The target is a Gp49 family protein from Pseudomonadota.

Target sequence: MLNDQAVEQEIQEKGLTAPRVTVDHIFSMMNRVSFFFSQPAGTTSTFCHAYLDQKFYLATGHSACVSPENFDAELGRTIAERNVREQVSKRLWELEGYRLYAQLNGEKPIT

Starting minibinder sequence: EETEEEEEEEEEERREIDRLLKKLEKYLERSKGSGSAALVELVAEYYYFSIMSKKSKTREHLERLAEAMRRVAKEFGSKFARRAYRFLKRELQ

Modelled complex:
């Protein structure tokens, strides 16, 4: 399977310059994502909720530590955020892929 | 009056960004030469996005964050940090 870098190189070599969703575009959108955390008392679970522009819900992730004595709140938040970022990346690729498809096919705005 | 409240909120946010940057910088110093590459990258990702989600970032904040990402990329081989560094350098142009 070709990775994203190999695919990009092939595109340039063949002169295929049609519009596309890029890794850099998705990364730039990741910088607009806000994360909100909760940690239910008495548990080792940390939840992270991601929103684009603080408004548009994208995903929820979590982390848990099996042993309470190994629990660290900062590590829990770090892991939960990483898990949600993976989900967010997938969601953004899907949403932006559809948006590009709709633009290229002249789809009318929702009224 | 609303202007004073907005300025105070922005100043508080800038102080929070400073605190986040300081924590990241201290963590990287403690991890120098002994840190797990995977764990260091995880921590760097966390602080990067925590800071980038704030709206009151200054140019100096972005420069400090870029230097931190450069260090993580170089010292620990992080592909994430390399991409983050490139993004920040473009934003600072």
């Amino acid at each position: 399977m070709l990775n994203d870098q190999a695919v990009e190189q092939e595109i340039q070599e063949k002169g295929l310059t049609a519009p596309r969703v890029t890794v850099d575009h998705i990364f730039s959108m990741m910088n607009r994502v806000s994360f909100f955390f909760s940690q239910p008392a008495g548990t080792t679970s940390t939840f992270c909720h991601a929103y684009l522009d603080q408004k548009f819900y994208l995903a929820t992730g979590h982390s848990a530590c099996v042993s309470p004595e190994n629990f660290d709140a900062e590590l829990g938040r770090t892991i939960a955020e990483r898990n949600v970022r993976e989900q967010v990346s997938k969601r953004l690729w899907e949403l932006e892929g559809y948006r590009l498809y709709a633009q290229l096919n002249g789809e009318k705005p929702i009224t | 009056e609303e202007t004073e409240e907005e300025e105070e909120e922005e100043e508080e946010e800038r102080r929070e960004i400073d605190r986040l940057l300081k924590k990241l910088e201290k963590y990287l110093e403690r991890s120098k030469g002994s840190g797990s590459a995977a764990l260091v990258e995880l921590v760097a990702e966390y602080y990067y996005f925590s800071i980038m989600s704030k709206k009151s970032k200054t140019r100096e904040h972005l420069e400090r964050l870029a230097e931190a990402m450069r260090r993580v990329a170089k010292e620990f081989g992080s592909k994430f940090a390399r991409r983050a560094y490139r993004f920040l350098k473009r934003e600072l142009q």

All structures and binding changes described here are computed predictions, not measurements.

## Candidate 1

With arginine in place of both Ser50 and Met52 of the binder, predicted affinity increases greatly. The old side chains only graze target Glu81 and Asn31, respectively. Arg50 packs against target Phe37, though near the like charge of Arg77, and Arg52 packs against target Asn31. Their longer reach may explain the gain. This candidate becomes the parent, the design on which further changes are made.

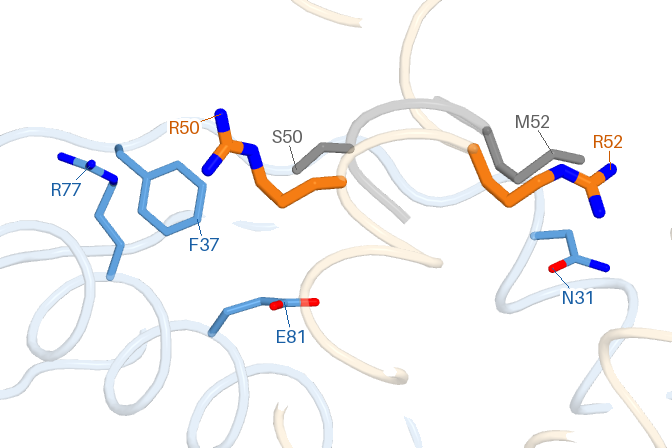
Arginine in place of Ser50 and Met52 near target Asn31, Phe37, Arg77 and Glu81, with old side chains gray, new ones orange and target residues blue. Only one of the repeated predictions is pictured each time, with dashes for its possible hydrogen bonds; only those that persist from model to model count as bonds in the text.

## Candidate 2

Alanine in place of Tyr46, isoleucine in place of Tyr47 and tyrosine in place of Phe87 give a design that ranks better. Position 46 gives up packing on target Glu74, Arg77, Thr78 and Glu81, and position 47 loses its hydrogen bond to Glu74. The binder's Arg50, however, leaves Phe37 and forms salt bridges with target Glu74 and Glu81, perhaps because removing the rings makes room. Tyr87 keeps target Phe27 and Ser28 and trades Asp24 for Asn31. All three changes carry forward.

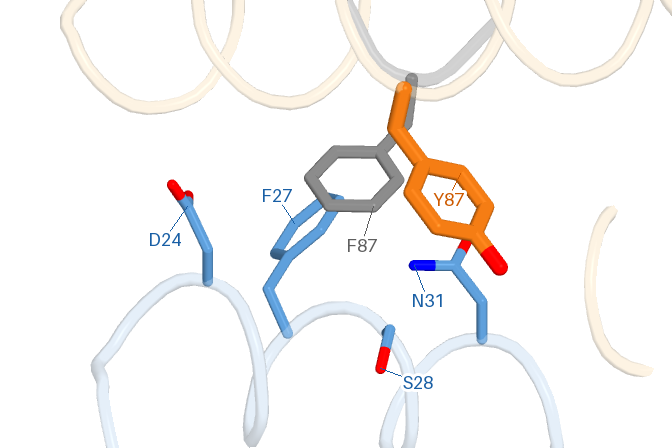
Tyrosine in place of Phe87, with target Asp24, Phe27, Ser28 and Asn31.

## Candidate 3

Predicted binding is weaker with methionine in place of Leu42 and lysine in place of Arg83. Met42 adds packing on target Thr78, Ile79 and Arg82. In helix 4, Lys83 keeps target Phe27 but loses Val23 and the salt bridge to Asp24, and two binder contacts with target Asn31 also disappear. These losses probably outweigh the added packing, and the parent stays.

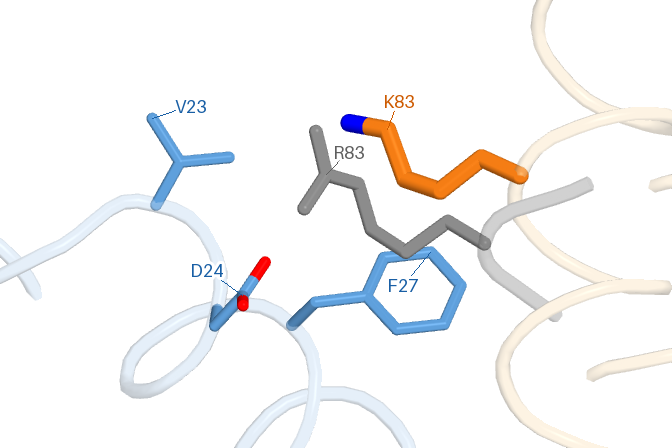
Lysine in place of Arg83, with target Val23, Asp24 and Phe27.

## Candidate 4

Alanine in place of Gly35, glycine in place of Ser53 and glutamate in place of Lys79 leave predicted affinity about level. Ser53 only brushes the target strand from Val33 to Phe35, while Gly53 makes a backbone hydrogen bond to Ser34, with no evident benefit. The other two positions make no lasting contact. The parent is unchanged.

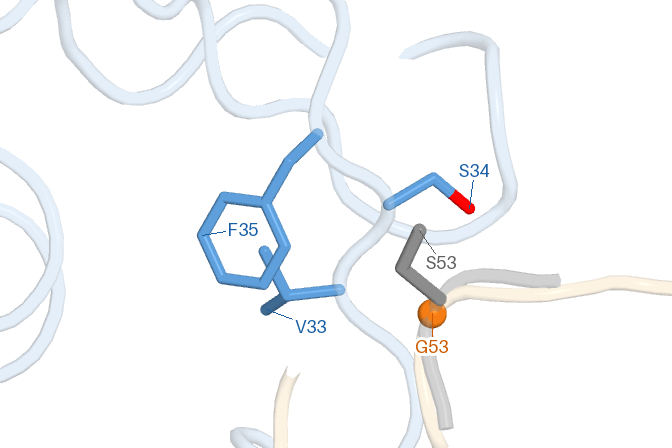
Glycine in place of Ser53, with target Val33, Ser34 and Phe35.

## Candidate 5

With serine in place of Tyr48, tryptophan in place of Phe49 and threonine in place of Lys79, the design ranks far worse. No reliable binding arrangement emerges. In helix 2 of the parent, Tyr48 packs on target Phe27 and Asn31 and hydrogen bonds to the latter, while Phe49 lies against target Met30 and Arg85. Disturbing this aromatic pair is a likelier cause than changing position 79, which has no regular contact.

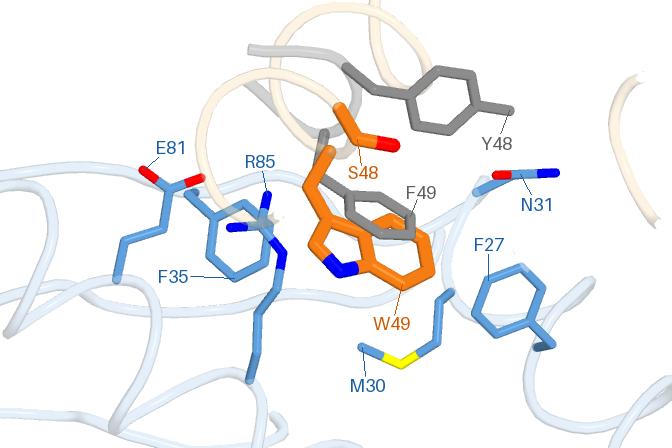
Serine in place of Tyr48 and tryptophan in place of Phe49, with target Phe27, Met30, Asn31 and Arg85.

## Candidate 6

Tryptophan in place of Tyr48 and histidine in place of Phe49 make predicted affinity much lower. The complex is again too uncertain to assign contacts. Both replacements are aromatic, so a ring alone seems insufficient: tryptophan is bulkier and lacks tyrosine's hydroxyl, and histidine is more polar than phenylalanine. The parent is retained.

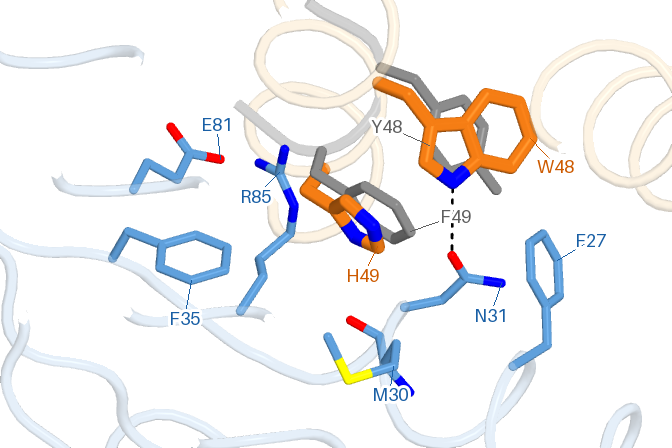
Tryptophan in place of Tyr48 and histidine in place of Phe49, with target Phe27, Met30, Asn31 and Arg85.

## Candidate 7

A design with tryptophan in place of Phe49, leucine in place of Val72 and phenylalanine in place of Tyr87 is far inferior by the score. Trp49 adds target Phe27 and Asn31 to its neighbors, but the binder's Glu45 loses its salt bridge to target Arg85. Phe87 keeps tyrosine's contacts, and Leu72 has none. The larger ring at 49 may crowd the site, although the contacts do not fully explain so large a drop.

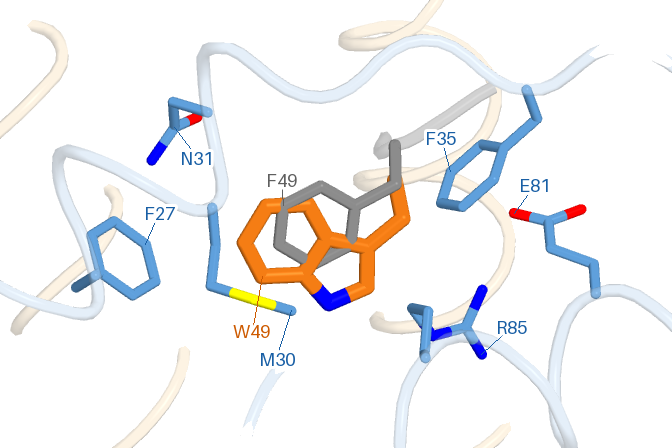
Tryptophan in place of Phe49, with target Phe27, Met30, Asn31 and Arg85.

## Candidate 8

Predicted binding is stronger with glutamate in place of Leu42, glycine in place of Ser53, arginine in place of Lys55 and glutamate in place of Lys79. Leu42 scarcely reaches target Arg82, whereas Glu42 forms salt bridges with both Arg82 and Arg85. Gly53 skims the target strand, Arg55 keeps the loop's contact with target Gln54, and Glu79 meets target Gln5. Since Gly53 and Glu79 brought no gain in candidate 4, the new charge pairing is a plausible explanation. All four changes enter the parent.

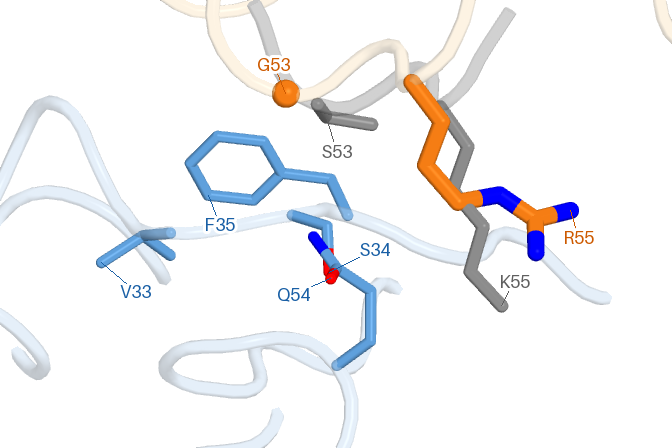
Glycine in place of Ser53 and arginine in place of Lys55, with target Val33, Ser34, Phe35 and Gln54.

## Candidate 9

With serine in place of Tyr48, isoleucine in place of Arg50, tyrosine in place of Arg83 and valine in place of Ala84, predicted affinity decreases sharply. No dependable complex is modelled. The changes remove the arginines that pair with target Glu74, Glu81 and Asp24, and alter three residues that pack on target Phe27. Their separate effects cannot be resolved, and none is kept.

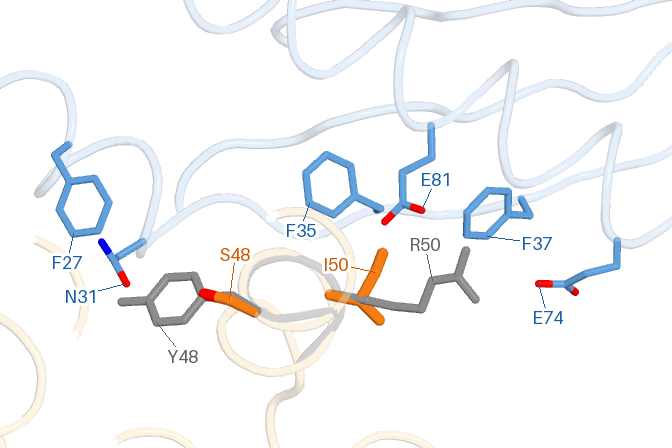
Serine in place of Tyr48 and isoleucine in place of Arg50, overlaid on the parent's pose, with target Phe27, Asn31, Glu74 and Glu81.

## Candidate 10

Aspartate in place of Glu13 and asparagine in place of Ser56 give much the same ranking. Neither the helix 1 position nor the loop position holds a contact with the target before or after, and the parent stands.

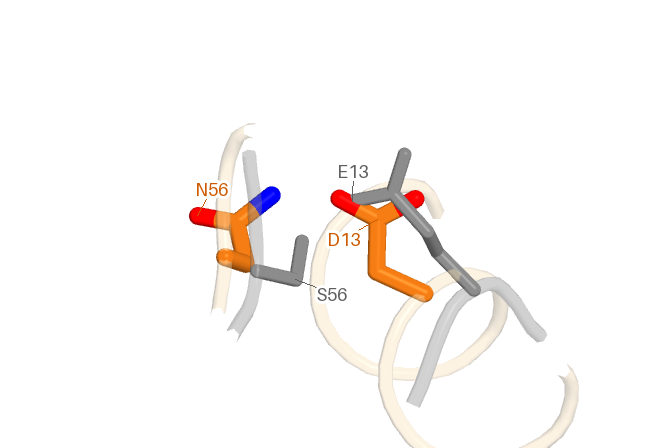
Aspartate in place of Glu13 and asparagine in place of Ser56, with no target residue near enough to draw.

## Candidate 11

Asparagine in place of Glu42 and phenylalanine in place of Arg83 make predicted binding much weaker. Neutral Asn42 loses the salt bridges to target Arg82 and Arg85. Phe83 packs on target Gln5, Val23, Asp24 and Phe27 but cannot pair with the aspartate's charge. Broader packing apparently fails to replace the lost ionic contacts, so the parent stays.

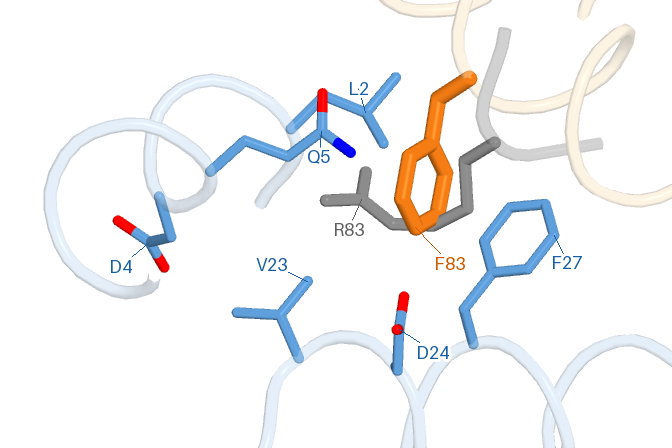
Phenylalanine in place of Arg83, with target Gln5, Val23, Asp24 and Phe27.

## Candidate 12

With tyrosine in place of Phe49, methionine in place of Arg52, glutamate in place of Arg82 and alanine in place of Arg86, the binder ranks worse. Tyr49 loses target Phe27, Met52 loses the hydrogen bond to target Asn31, and Ala86 loses a salt bridge to target Asp24. Binder position 82 has no steady partner either way. Any of the three losses could contribute, and the changes are dropped.

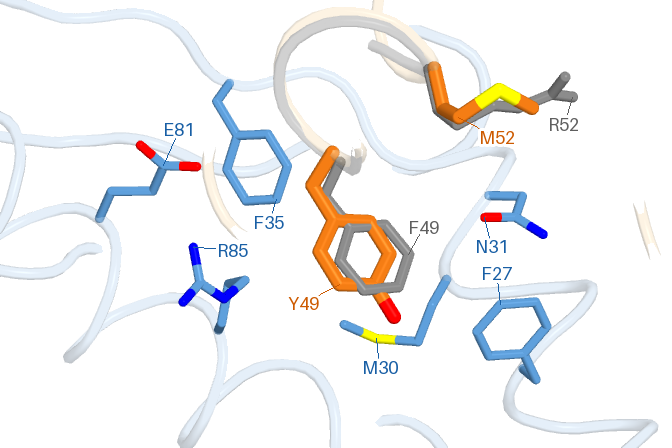
Tyrosine in place of Phe49 and methionine in place of Arg52, with target Phe27, Met30, Asn31 and Arg85.

## Candidate 13

Predicted affinity is far lower with glycine in place of Ala46, lysine in place of Phe80 and valine in place of Ala84. The binder's placement becomes uncertain. In the parent, Phe80 and Ala84 both pack on target Phe27, where a charge or added bulk may fit poorly. Ala46 only grazes target Glu81 and Arg85, but glycine could loosen helix 2.

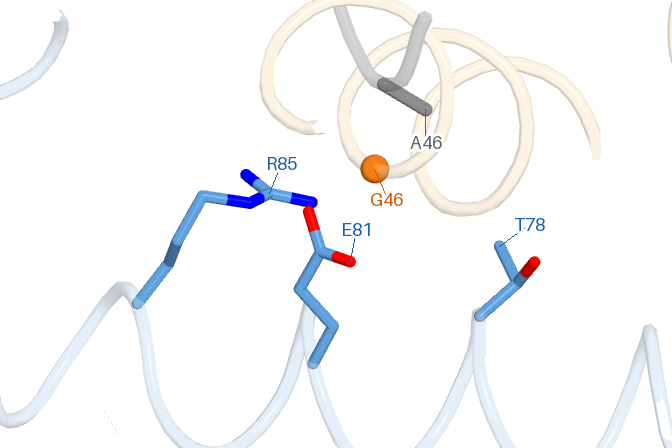
Glycine in place of Ala46, with target Thr78, Glu81 and Arg85.

## Candidate 14

Methionine in place of Glu10, glutamate in place of Lys74 and tyrosine in place of Phe76 leave predicted binding essentially unchanged. These binder positions, in helices 1 and 3, engage the target in neither design. The parent is kept.

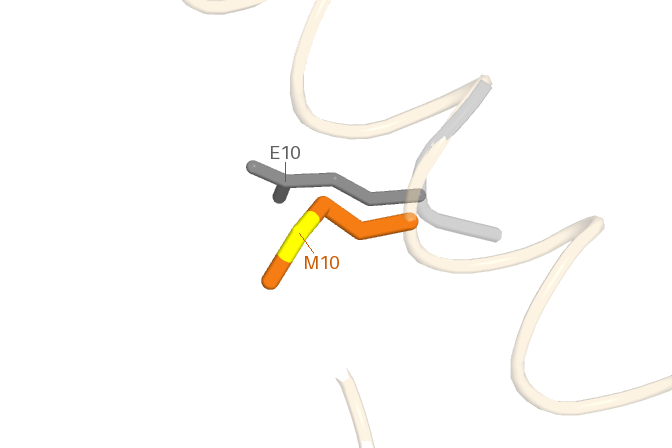
Methionine in place of Glu10, with no target residue within drawing range.

## Candidate 15

With lysine in place of Ala46, leucine in place of Phe49, threonine in place of Arg52 and lysine in place of Arg83, the design ranks much worse. The prediction settles on no trustworthy arrangement. Leucine lacks the ring that meets target Phe27, Met30, Phe35 and Arg85, and threonine may be too short to bond with target Asn31. Lys83 also featured in an earlier decline, but no single cause can be assigned.

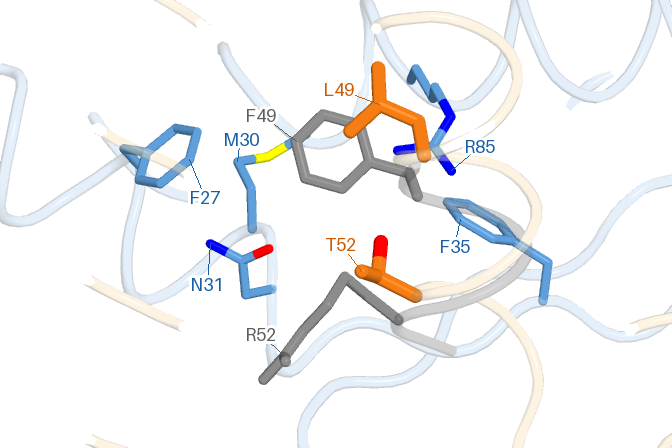
Leucine in place of Phe49 and threonine in place of Arg52, with target Phe27, Met30, Asn31, Phe35 and Arg85.

## Candidate 16

Predicted affinity decreases with arginine in place of both Ala46 and Glu79 and lysine in place of Arg83. Arg46 gains packing on target Thr78 and Glu81, and Arg79 still meets target Gln5. As in candidate 3, Lys83 loses target Val23 and the Asp24 salt bridge, suggesting that arginine's reach and shape matter beyond its charge. The parent remains.

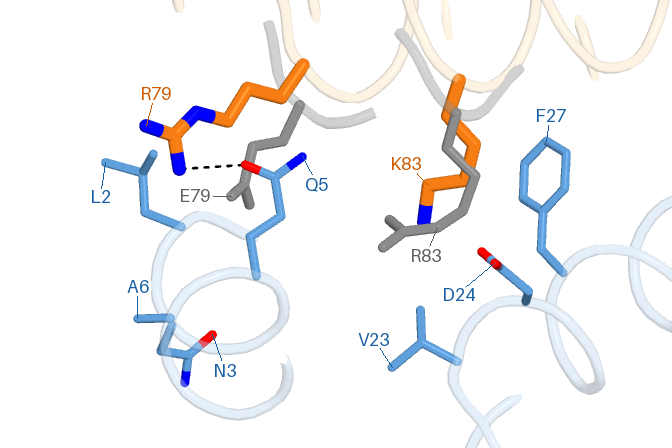
Arginine in place of Glu79 and lysine in place of Arg83, with target Gln5, Val23, Asp24 and Phe27.

## Candidate 17

With glutamate in place of Leu20 and leucine in place of Ala68, the design is superior by the score. Neither position, in helices 1 and 3, contacts the target steadily before or after, so direct contacts do not explain the gain. An effect on how the binder's helices pack together is possible. Both changes carry forward.

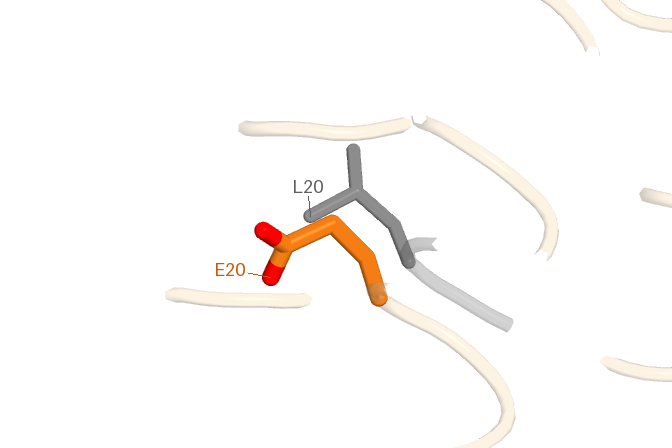
Glutamate in place of Leu20, with no target residue close enough to show.

## Candidate 18

Arginine in place of Glu42, glutamine in place of Phe49 and tryptophan in place of Arg52 give far weaker predicted binding. No credible complex results. Arg42 would bring like charge toward target Arg82, Gln49 removes the ring against target Phe27 and Met30, and Trp52 may disrupt the hydrogen bond to target Asn31. The changes are not kept.

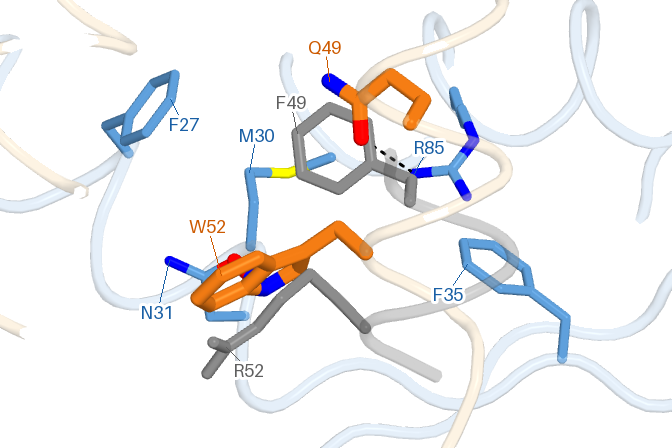
Glutamine in place of Phe49 and tryptophan in place of Arg52, with target Phe27, Met30, Asn31 and Arg85.

## Final design

Candidate 17 is the best overall, combining the changes from candidates 1, 2, 8 and 17. It ranks far better than the starting design, and its interface is predicted with confidence.

Final sequence: EETEEEEEEEEEERREIDRELKKLEKYLERSKGSGSAALVEEVAEAIYFRIRGKRSKTREHLERLAELMRRVAKEFGSEFARRAYRYLKRELQ

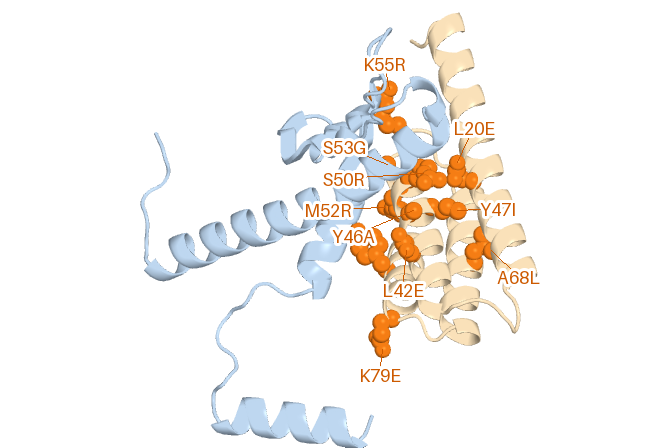
The final complex, with the target pale blue, the binder pale orange and side chains that differ from the start as orange spheres.

The predictions favor an aromatic core from binder helices 2 and 4. Tyr48, Phe49, Phe80 and Tyr87 surround target Phe27, with Phe49 also reaching Met30 and Arg85. Tyr48 and Arg52 hydrogen bond to target Asn31.

Around this core, the predictions favor complementary charges: binder Arg83 with target Asp24, binder Arg50 with target Glu81, and binder Glu42 with target Arg82. In the final model, binder Lys23 also pairs with target Glu74. A small alanine at 46 may leave room for Arg50.

They disfavor replacing Tyr48, Phe49 or Arg83, even with similar residues, and giving up the acid at 42. Every candidate that does so ranks worse, though always with other changes present. Added packing does not appear to compensate for a lost salt bridge.